Interviewer: What is the target?

Designer: It is PRL2-16, or possibly one domain of it, paired here with a helical minibinder of 91 residues.

Interviewer: The target sequence is: MAALPVFRWRLAPDGYATRRQLRAQGLRPGGQEVAAQLERPRRRRGPLVAHLYRIDAAKPVRPMTPGRWAALAAANRARRTCPACRRDAGYVIPAALGMCVPCAYPDPADPPRSV

The starting binder is: SNEFYEEFEDFDLEDIARYLENEYEPFKKSGLTKMEKLIFLEQMEDQIRFVLKRIEDELFDEEWEKLLERVKKFMKEVKKIRKEVEEEEEQ

Computed backbone of the complex, before any changes:
Amino acid sequence: MAALPVFRWRLAPDGYATRRQLRAQGLRPGGQEVAAQLERPRRRRGPLVAHLYRIDAAKPVRPMTPGRWAALAAANRARRTCPACRRDAGYVIPAALGMCVPCAYPDPADPPRSV
Amino acid sequence: SNEFYEEFEDFDLEDIARYLENEYEPFKKSGLTKMEKLIFLEQMEDQIRFVLKRIEDELFDEEWEKLLERVKKFMKEVKKIRKEVEEEEEQ
């Protein structure tokens, strides 16, 4: 099993790109494994390492359409929705509580609700 | 959780950072109680930490350094606010 090739900052050969460089070309890694490493020296610590991917295995970025943003917003709203009171709590419902804070810890001065 | 963060695999890291900043803005004027604020802020810290790890794993040029500095500043503000909320009176 060969080690990953390592290249110096700005010296990656043709056919390799970082995720950011791929994005500038409208591409994403697309599930491929890391193909190489790019290193940048640092004065007081080990080098910074970035991953390189093969351009010929990269796939087009998927556009962020209004529909994809809407689906993301709907999923996040669902995670914030209290199953007990059905309100958007404003935070993700903690698994440990299973409900929003006011439902888990009602004000004792509030009258109890009928069943 | 990590499952939530996996939805961002195809997103531009700058777009993810802006998304989190936009999620944070309504919190600043929310009527949340102290306990609810702390829950939100811990969740935001986890999300920002995920973004920071992604940026640091991919950091290699000056444009990424600007984004890294922006996200570090955002994390610093969230941590500061969490500390201030920890010292608030109970609601």
């Amino acid at each position: 099993m060969a080690a990953l090739p390592v290249f110096r900052w700005r010296l990656a050969p043709d056919g390799y790109a970082t995720r950011r460089q791929l994005r500038a070309q409208g591409l994403r890694p697309g599930g491929q494994e890391v193909a190489a490493q790019l290193e940048r020296p640092r004065r007081r610590r080990g080098p910074l390492v970035a991953h390189l991917y093969r351009i010929d295995a990269a796939k087009p970025v998927r556009p962020m359409t209004p529909g994809r943003w809407a689906a993301l917003a709907a999923a996040n709203r669902a995670r914030r929705t209290c199953p007990a009171c059905r309100r958007d709590a404003g935070y993700v419902i903690p698994a440990a509580l299973g409900m929003c804070v006011p439902c888990a810890y009602p004000d004792p001065a509030d009258p109890p609700r009928s069943v | 959780s990590n499952e939530f963060y996996e939805e961002f695999e195809d997103f531009d890291l700058e777009d993810i950072a802006r998304y989190l900043e936009n999620e944070y803005e309504p919190f600043k004027k929310s009527g949340l109680t102290k306990m609810e604020k702390l829950i939100f802020l811990e969740q935001m810290e986890d999300q920002i930490r995920f973004v920071l790890k992604r940026i640091e794993d991919e950091l290699f040029d000056e444009e990424w350094e600007k984004l890294l500095e922006r996200v570090k500043k955002f994390m610093k503000e969230v941590k500061k606010i969490r500390k201030e909320v920890e010292e608030e009176e109970e609601q």

Where do they meet?

Designer: The site spans the target's basic Arg19, Arg20, Arg23 and Arg62, a hydrophobic stretch with Met64, Trp69 and Leu72, a patch around Tyr91, and strands near Trp9 and Ala50. All structures and binding outcomes here are computed, and none has been measured. Each trial edits the template, meaning the best binder so far.

Interviewer: What do Phe4Leu, Phe60Met and Trp64Met do?

Designer: Predicted binding is unchanged. In the binder's loop, Met60 gives up phenylalanine's broad packing around target Trp9 and Ala50, instead touching Leu48 and making a backbone hydrogen bond to Arg40. Binder Met64 still lies against target Arg20, so the large ring seems dispensable there.

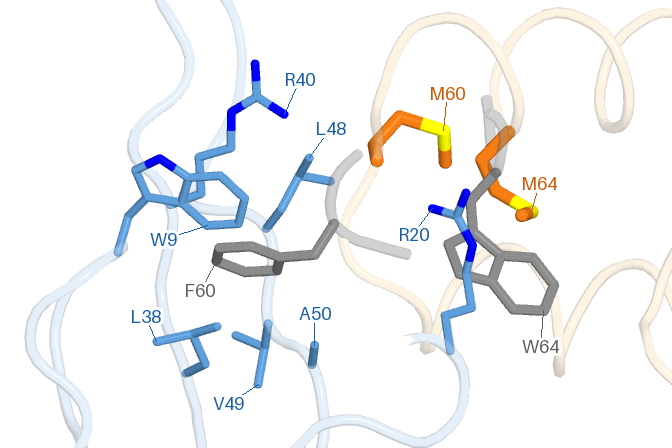
Phe60Met and Trp64Met near target Trp9, Arg20 and Arg40, with old side chains gray, new ones orange and target residues blue. The close-ups each come from a single predicted structure, whose polar contacts are dashed; the text goes by what most predictions agree on, which may be fewer bonds.

Interviewer: And Glu7Val, Tyr19Lys, Leu59Ser and Phe60Trp?

Designer: These leave predicted binding about level. Binder Lys19 loses tyrosine's packing on target Trp69 and hydrogen bond to Asn76, while Ser59 only grazes Leu48. Binder Trp60 covers target Trp9, Thr18 and Ala50, which may compensate.

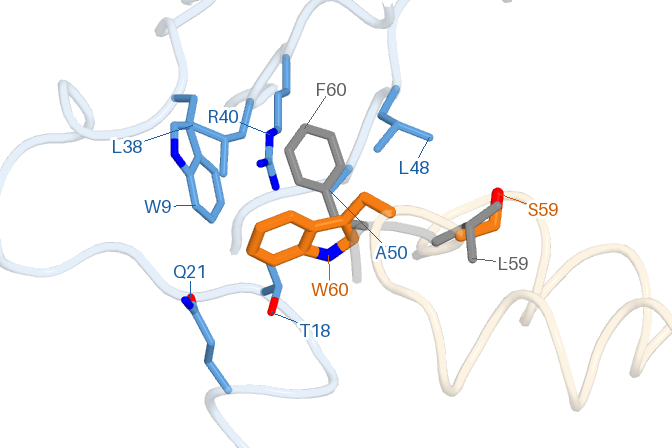
Phe60Trp and Leu59Ser beside target Trp9, Thr18, Leu48 and Ala50.

Interviewer: What about Glu7Leu, Met35Ile and Arg54Lys?

Designer: There is no real change in predicted binding. Leu7, in the binder's first helix, gains hydrophobic contact with target Leu72, but Ile35 in its third helix trades target Val101 and Tyr105 for Pro112. Binder Lys54 no longer sits near the like-charged target Arg19.

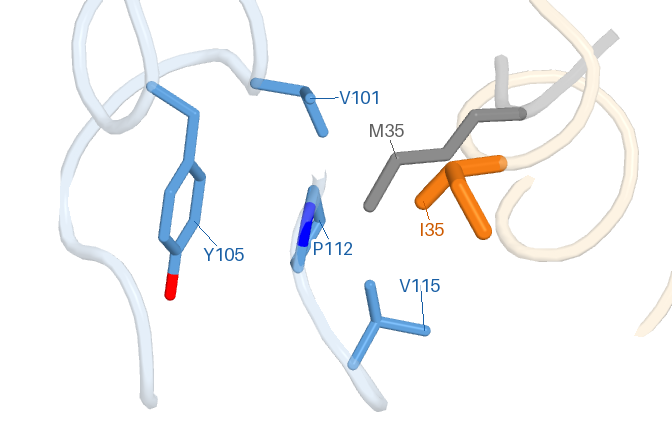
Met35Ile with target Val101, Tyr105 and Pro112.

Interviewer: How do Phe4Ile, Glu7Asp, Phe60Ile and Glu65Asn fare?

Designer: Predicted binding holds steady. Binder Ile4 rests on target Asn76 and Arg79, and Asp7 forms a salt bridge with Arg79. Possibly offsetting that, binder Ile60 touches only target Leu48, and neutral Asn65 loses the salt bridge to Arg40.

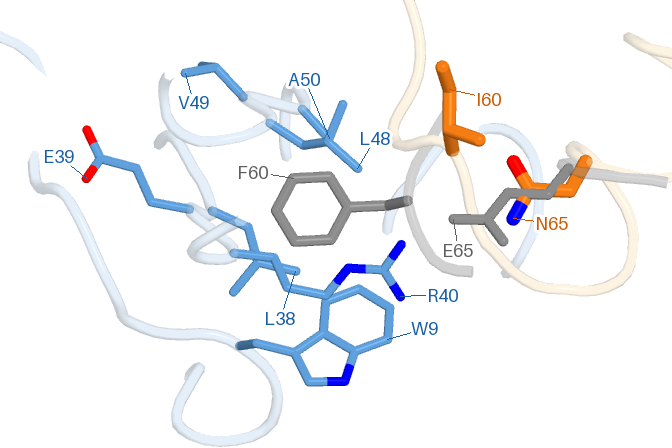
Phe60Ile and Glu65Asn near target Trp9, Arg40 and Leu48.

Interviewer: What happens with Glu9Tyr, Glu36Asp and Asp57Val?

Designer: They are predicted to weaken binding. Asp36, in the binder's third helix, still hydrogen-bonds to target Tyr91, but the shorter side chain misses Val101 and Pro102. Binder Leu32 also leaves Tyr91. These losses may outweigh binder Val57's new backbone pairing with target His51.

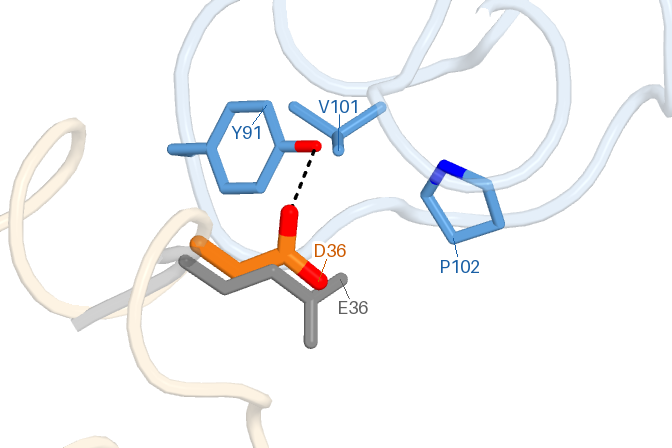
Glu36Asp facing target Tyr91, Val101 and Pro102.

Interviewer: And Phe4Asn, Phe40Val, Leu59Tyr and Asp61Glu?

Designer: Predicted binding is reduced. Binder Asn4 and Tyr59 make no lasting contact, and Asp12 leaves target Arg23. Binder Val40 still meets target Tyr91, though with less surface to offer than phenylalanine. The contacts single out no cause.

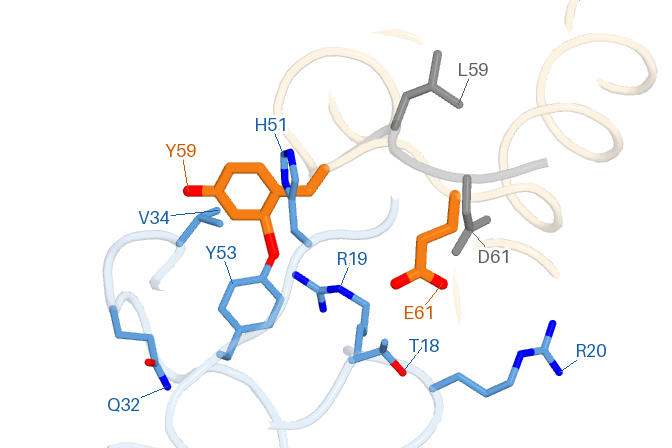
Leu59Tyr and Asp61Glu near target Thr18, Arg19 and Arg20, with the old binder laid onto the new pose.

Interviewer: What about Phe4Met, Asp12Pro, Tyr19Glu and Leu59Ile?

Designer: Predicted binding stays much the same. Binder Glu19 merely brushes target Trp69, Pro12 loosens from Arg23, and Ile59 leaves Leu48. Binder Asp57 gains contact with target His51, but the tolerance of these losses is largely unexplained.

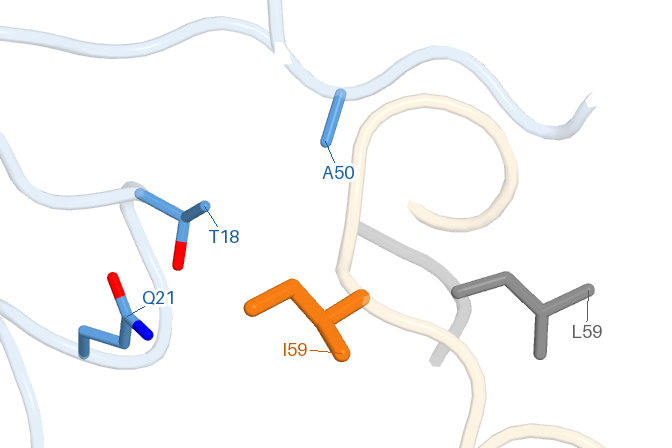
Leu59Ile near target Thr18, Gln21 and Ala50, with the old binder superimposed on the new pose.

Interviewer: What comes of Phe4Met, Glu58Tyr, Phe60Ser and Glu63Gln?

Designer: Predicted binding is sharply reduced, and the binder cannot be placed reliably. In the template, Glu58 and Glu63 pair with target Arg19 and Arg20, while Phe60 covers the neighboring strands. Removing those charges and the ring together may leave the loop without an anchor.

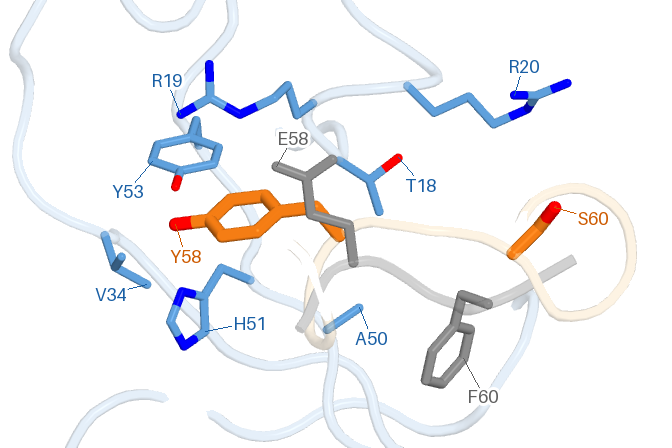
Phe60Ser and Glu58Tyr near target Arg19, Arg20 and Ala50, with the variant laid onto the template's pose.

Interviewer: And Glu36Met, Glu58Arg, Leu59Phe and Glu63Ile?

Designer: This set is predicted to weaken binding greatly. Binder Met36 preserves the packing but loses the hydrogen bond to target Tyr91. Binder Arg58 puts positive charge beside target Arg19, and Ile63 cannot form a salt bridge with Arg20. Poorer charge matching plausibly contributes.

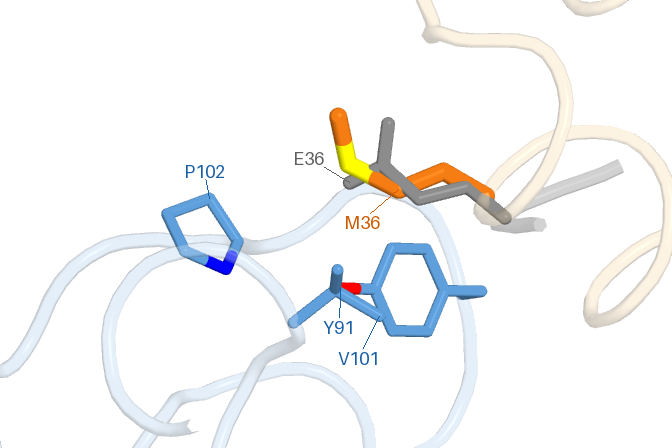
Glu36Met against target Tyr91, Val101 and Pro102.

Interviewer: How about Phe11Met, Asp15Glu and Glu42Lys?

Designer: Predicted binding is improved, and this becomes the template. Glu15, in the binder's second helix, forms a salt bridge with target Arg23 that the shorter aspartate lacks, so reach may matter. Binder Met11 keeps target Met64 and Trp69 but releases Leu72, while Lys42 makes no stable contact. No edit can take sole credit.

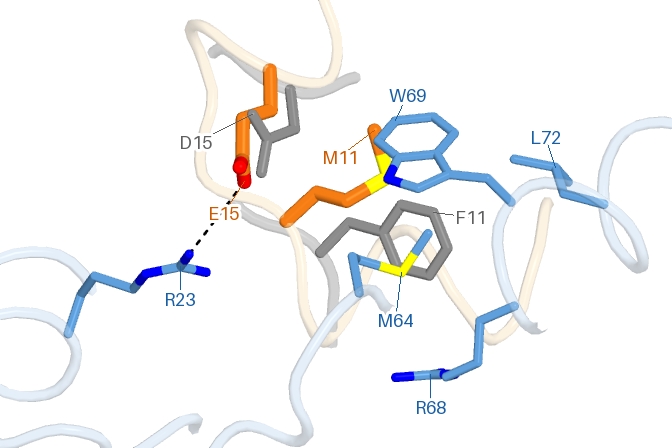
Phe11Met and Asp15Glu with target Arg23, Met64, Trp69 and Leu72.

Interviewer: What do Glu56Leu, Phe60Tyr and Glu63Ser do?

Designer: They leave predicted binding unchanged. Binder Phe60 hardly engages the target in this template, whereas Tyr60 lies against target Trp9, Thr18 and Ala50. Binder Ser63 hydrogen-bonds to target Arg20. Added contacts evidently need not bring a gain.

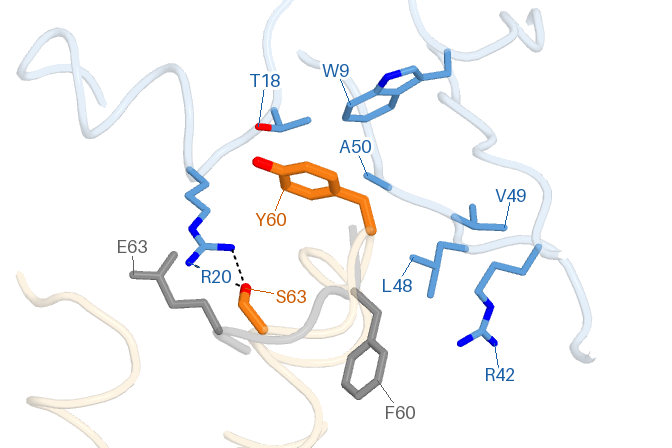
Phe60Tyr and Glu63Ser near target Trp9, Thr18, Arg20 and Ala50.

Interviewer: And Asp12Tyr, Tyr19Phe and Glu36Lys?

Designer: Predicted binding falls steeply. Binder Phe19 keeps its packing but lacks the hydroxyl for target Asn76. Binder Lys36 loses the hydrogen bond to target Tyr91 and the contact with Val101, while Leu32 and Met35 lose packing nearby. Since earlier replacements of binder Tyr19 are tolerated, position 36 is the likelier cause.

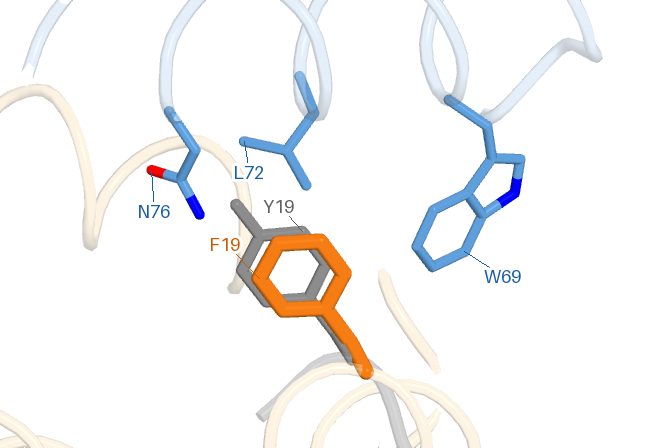
Tyr19Phe beside target Trp69, Leu72 and Asn76.

Interviewer: What about Ser1Met, Glu7Lys, Phe60Tyr and Asp61Pro?

Designer: Predicted binding is essentially unaffected. Binder Lys7 retains target Leu72 but not Met64, and Pro61 trades a salt bridge with Arg20 for packing. Binder Tyr60 makes no persistent contact this time, suggesting its placement depends on its neighbors.

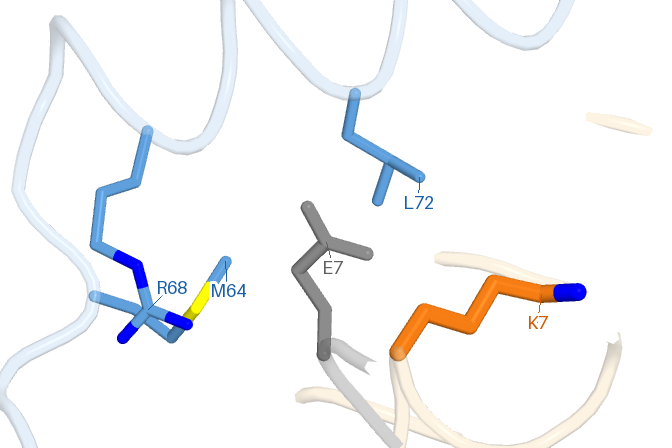
Glu7Lys near target Met64, Arg68 and Leu72.

Interviewer: How do Asp12Gly, Met35Leu, Leu59Pro and Trp64Met fare?

Designer: They are predicted to strengthen binding and are carried into the template. Where binder Leu59 only skims target Leu48, Pro59 settles against Trp9, Thr18 and Ala50. Its rigid ring may steady the loop, though the edit is not isolated. The other edited positions keep their partners, including binder Leu35 on target Val101 and Tyr105.

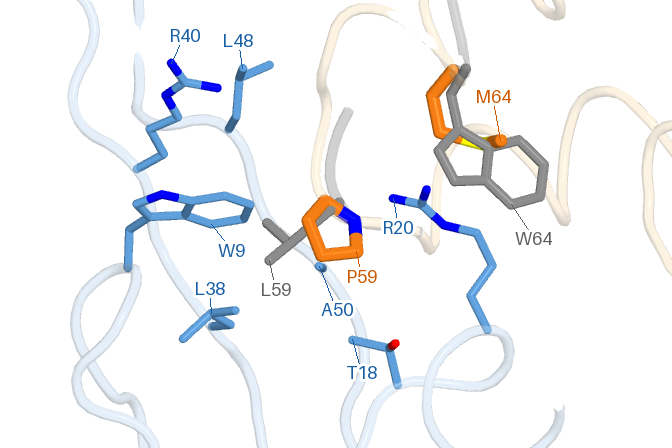
Leu59Pro and Trp64Met with target Trp9, Thr18, Arg20 and Ala50.

Interviewer: What happens with Glu9Tyr, Asp10Gln, Leu32Met and Arg54Gln?

Designer: Predicted binding is greatly reduced. In this template, binder Asp10 forms salt bridges with target Arg28, Arg62 and Arg68; neutral Gln10 merely rests on Arg62. Binder Tyr9 loses the salt bridge to target Arg19, and Asp57 loses its hydrogen bonds to His51. Stripping acids from so basic a surface is a likely cause.

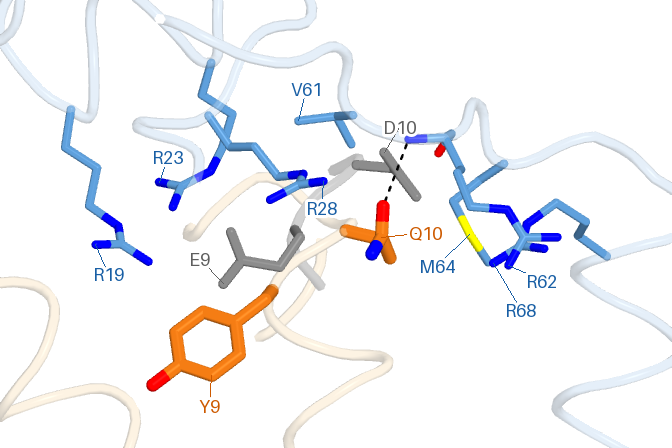
Asp10Gln and Glu9Tyr among target Arg19, Arg28, Arg62 and Arg68.

Interviewer: And Phe4Leu, Glu7Val, Leu13Tyr and Glu90Asn?

Designer: Predicted binding improves, making this the template. Binder Leu4 gains target Leu72, and Val7 replaces a charged side chain against hydrophobic Met64 and Leu72. Binder Tyr13 newly lies along target Arg19 and Arg20, while Asn90 stays clear. Phe4Leu and Glu7Val also appear in level trials, so Tyr13 or the combination may matter.

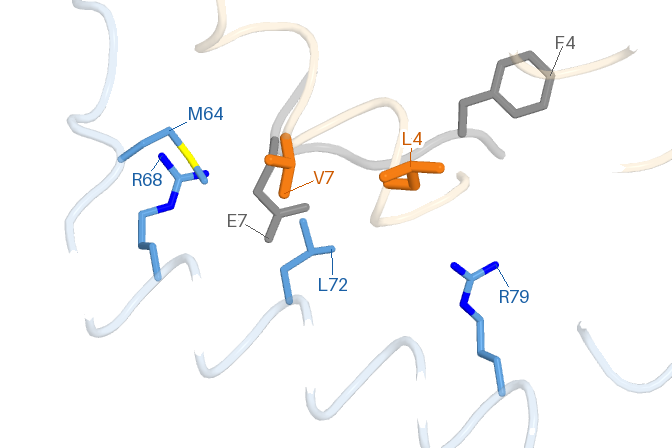
Glu7Val and Phe4Leu beside target Met64, Leu72 and Arg79.

Interviewer: What about Leu4Phe, Gly12Asp, Pro59Ile and Met64Trp?

Designer: These are predicted to weaken binding. Binder Phe4 and Asp12 gain packing, but Ile59 abandons target Trp9, Thr18 and Ala50, and Glu6 loses its salt bridge to Arg62. That fits a useful role for proline without proving it.

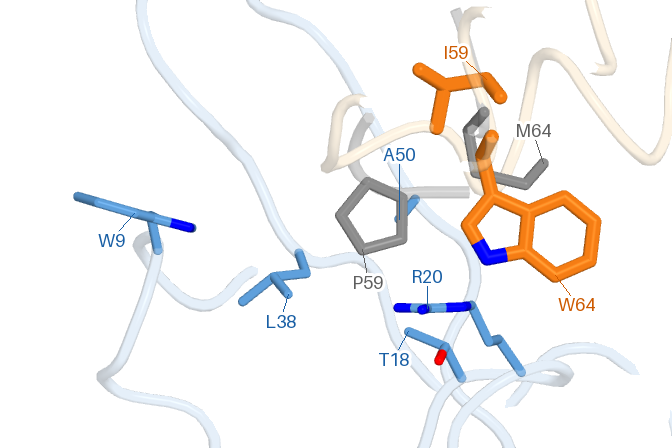
Pro59Ile and Met64Trp near target Trp9, Thr18, Arg20 and Ala50.

Interviewer: Which design comes out best?

Designer: The current template, with a confidently modelled interface and predicted binding far above the start. It carries Phe4Leu, Glu7Val, Phe11Met, Asp12Gly, Leu13Tyr, Asp15Glu, Met35Leu, Glu42Lys, Leu59Pro, Trp64Met and Glu90Asn.

Its sequence is: SNELYEVFEDMGYEEIARYLENEYEPFKKSGLTKLEKLIFLKQMEDQIRFVLKRIEDEPFDEEMEKLLERVKKFMKEVKKIRKEVEEEENQ

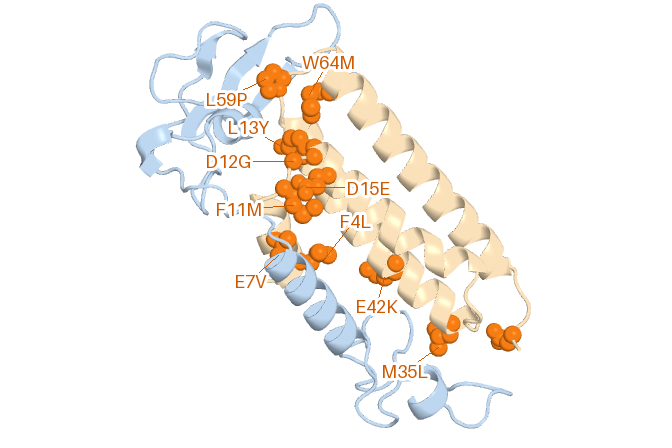
The whole final complex, with the target pale blue, the binder pale orange and side chains that differ from the start as orange spheres.

Interviewer: So what does this target want from a binder?

Designer: The predictions favor acids facing its arginines: binder Asp10 among target Arg28, Arg62 and Arg68, Glu9 by Arg19, Glu15 by Arg23, and Glu58 by Arg20. They favor binder Glu36, which both hydrogen-bonds to target Tyr91 and reaches Val101 and Pro102, supported by hydrophobic binder residues at 32, 35, 39 and 40.

They also favor nonpolar binder side chains at 4, 7 and 11 over the target's hydrophobic stretch, tyrosine at 13 along its arginines, and proline at 59 against target Trp9. Binder position 60 is comparatively forgiving.

Avoid shortening or replacing binder Glu36, and removing acids from the basic patch wholesale or reversing the charge at 58. Because the edits come in groups, each single preference remains an inference.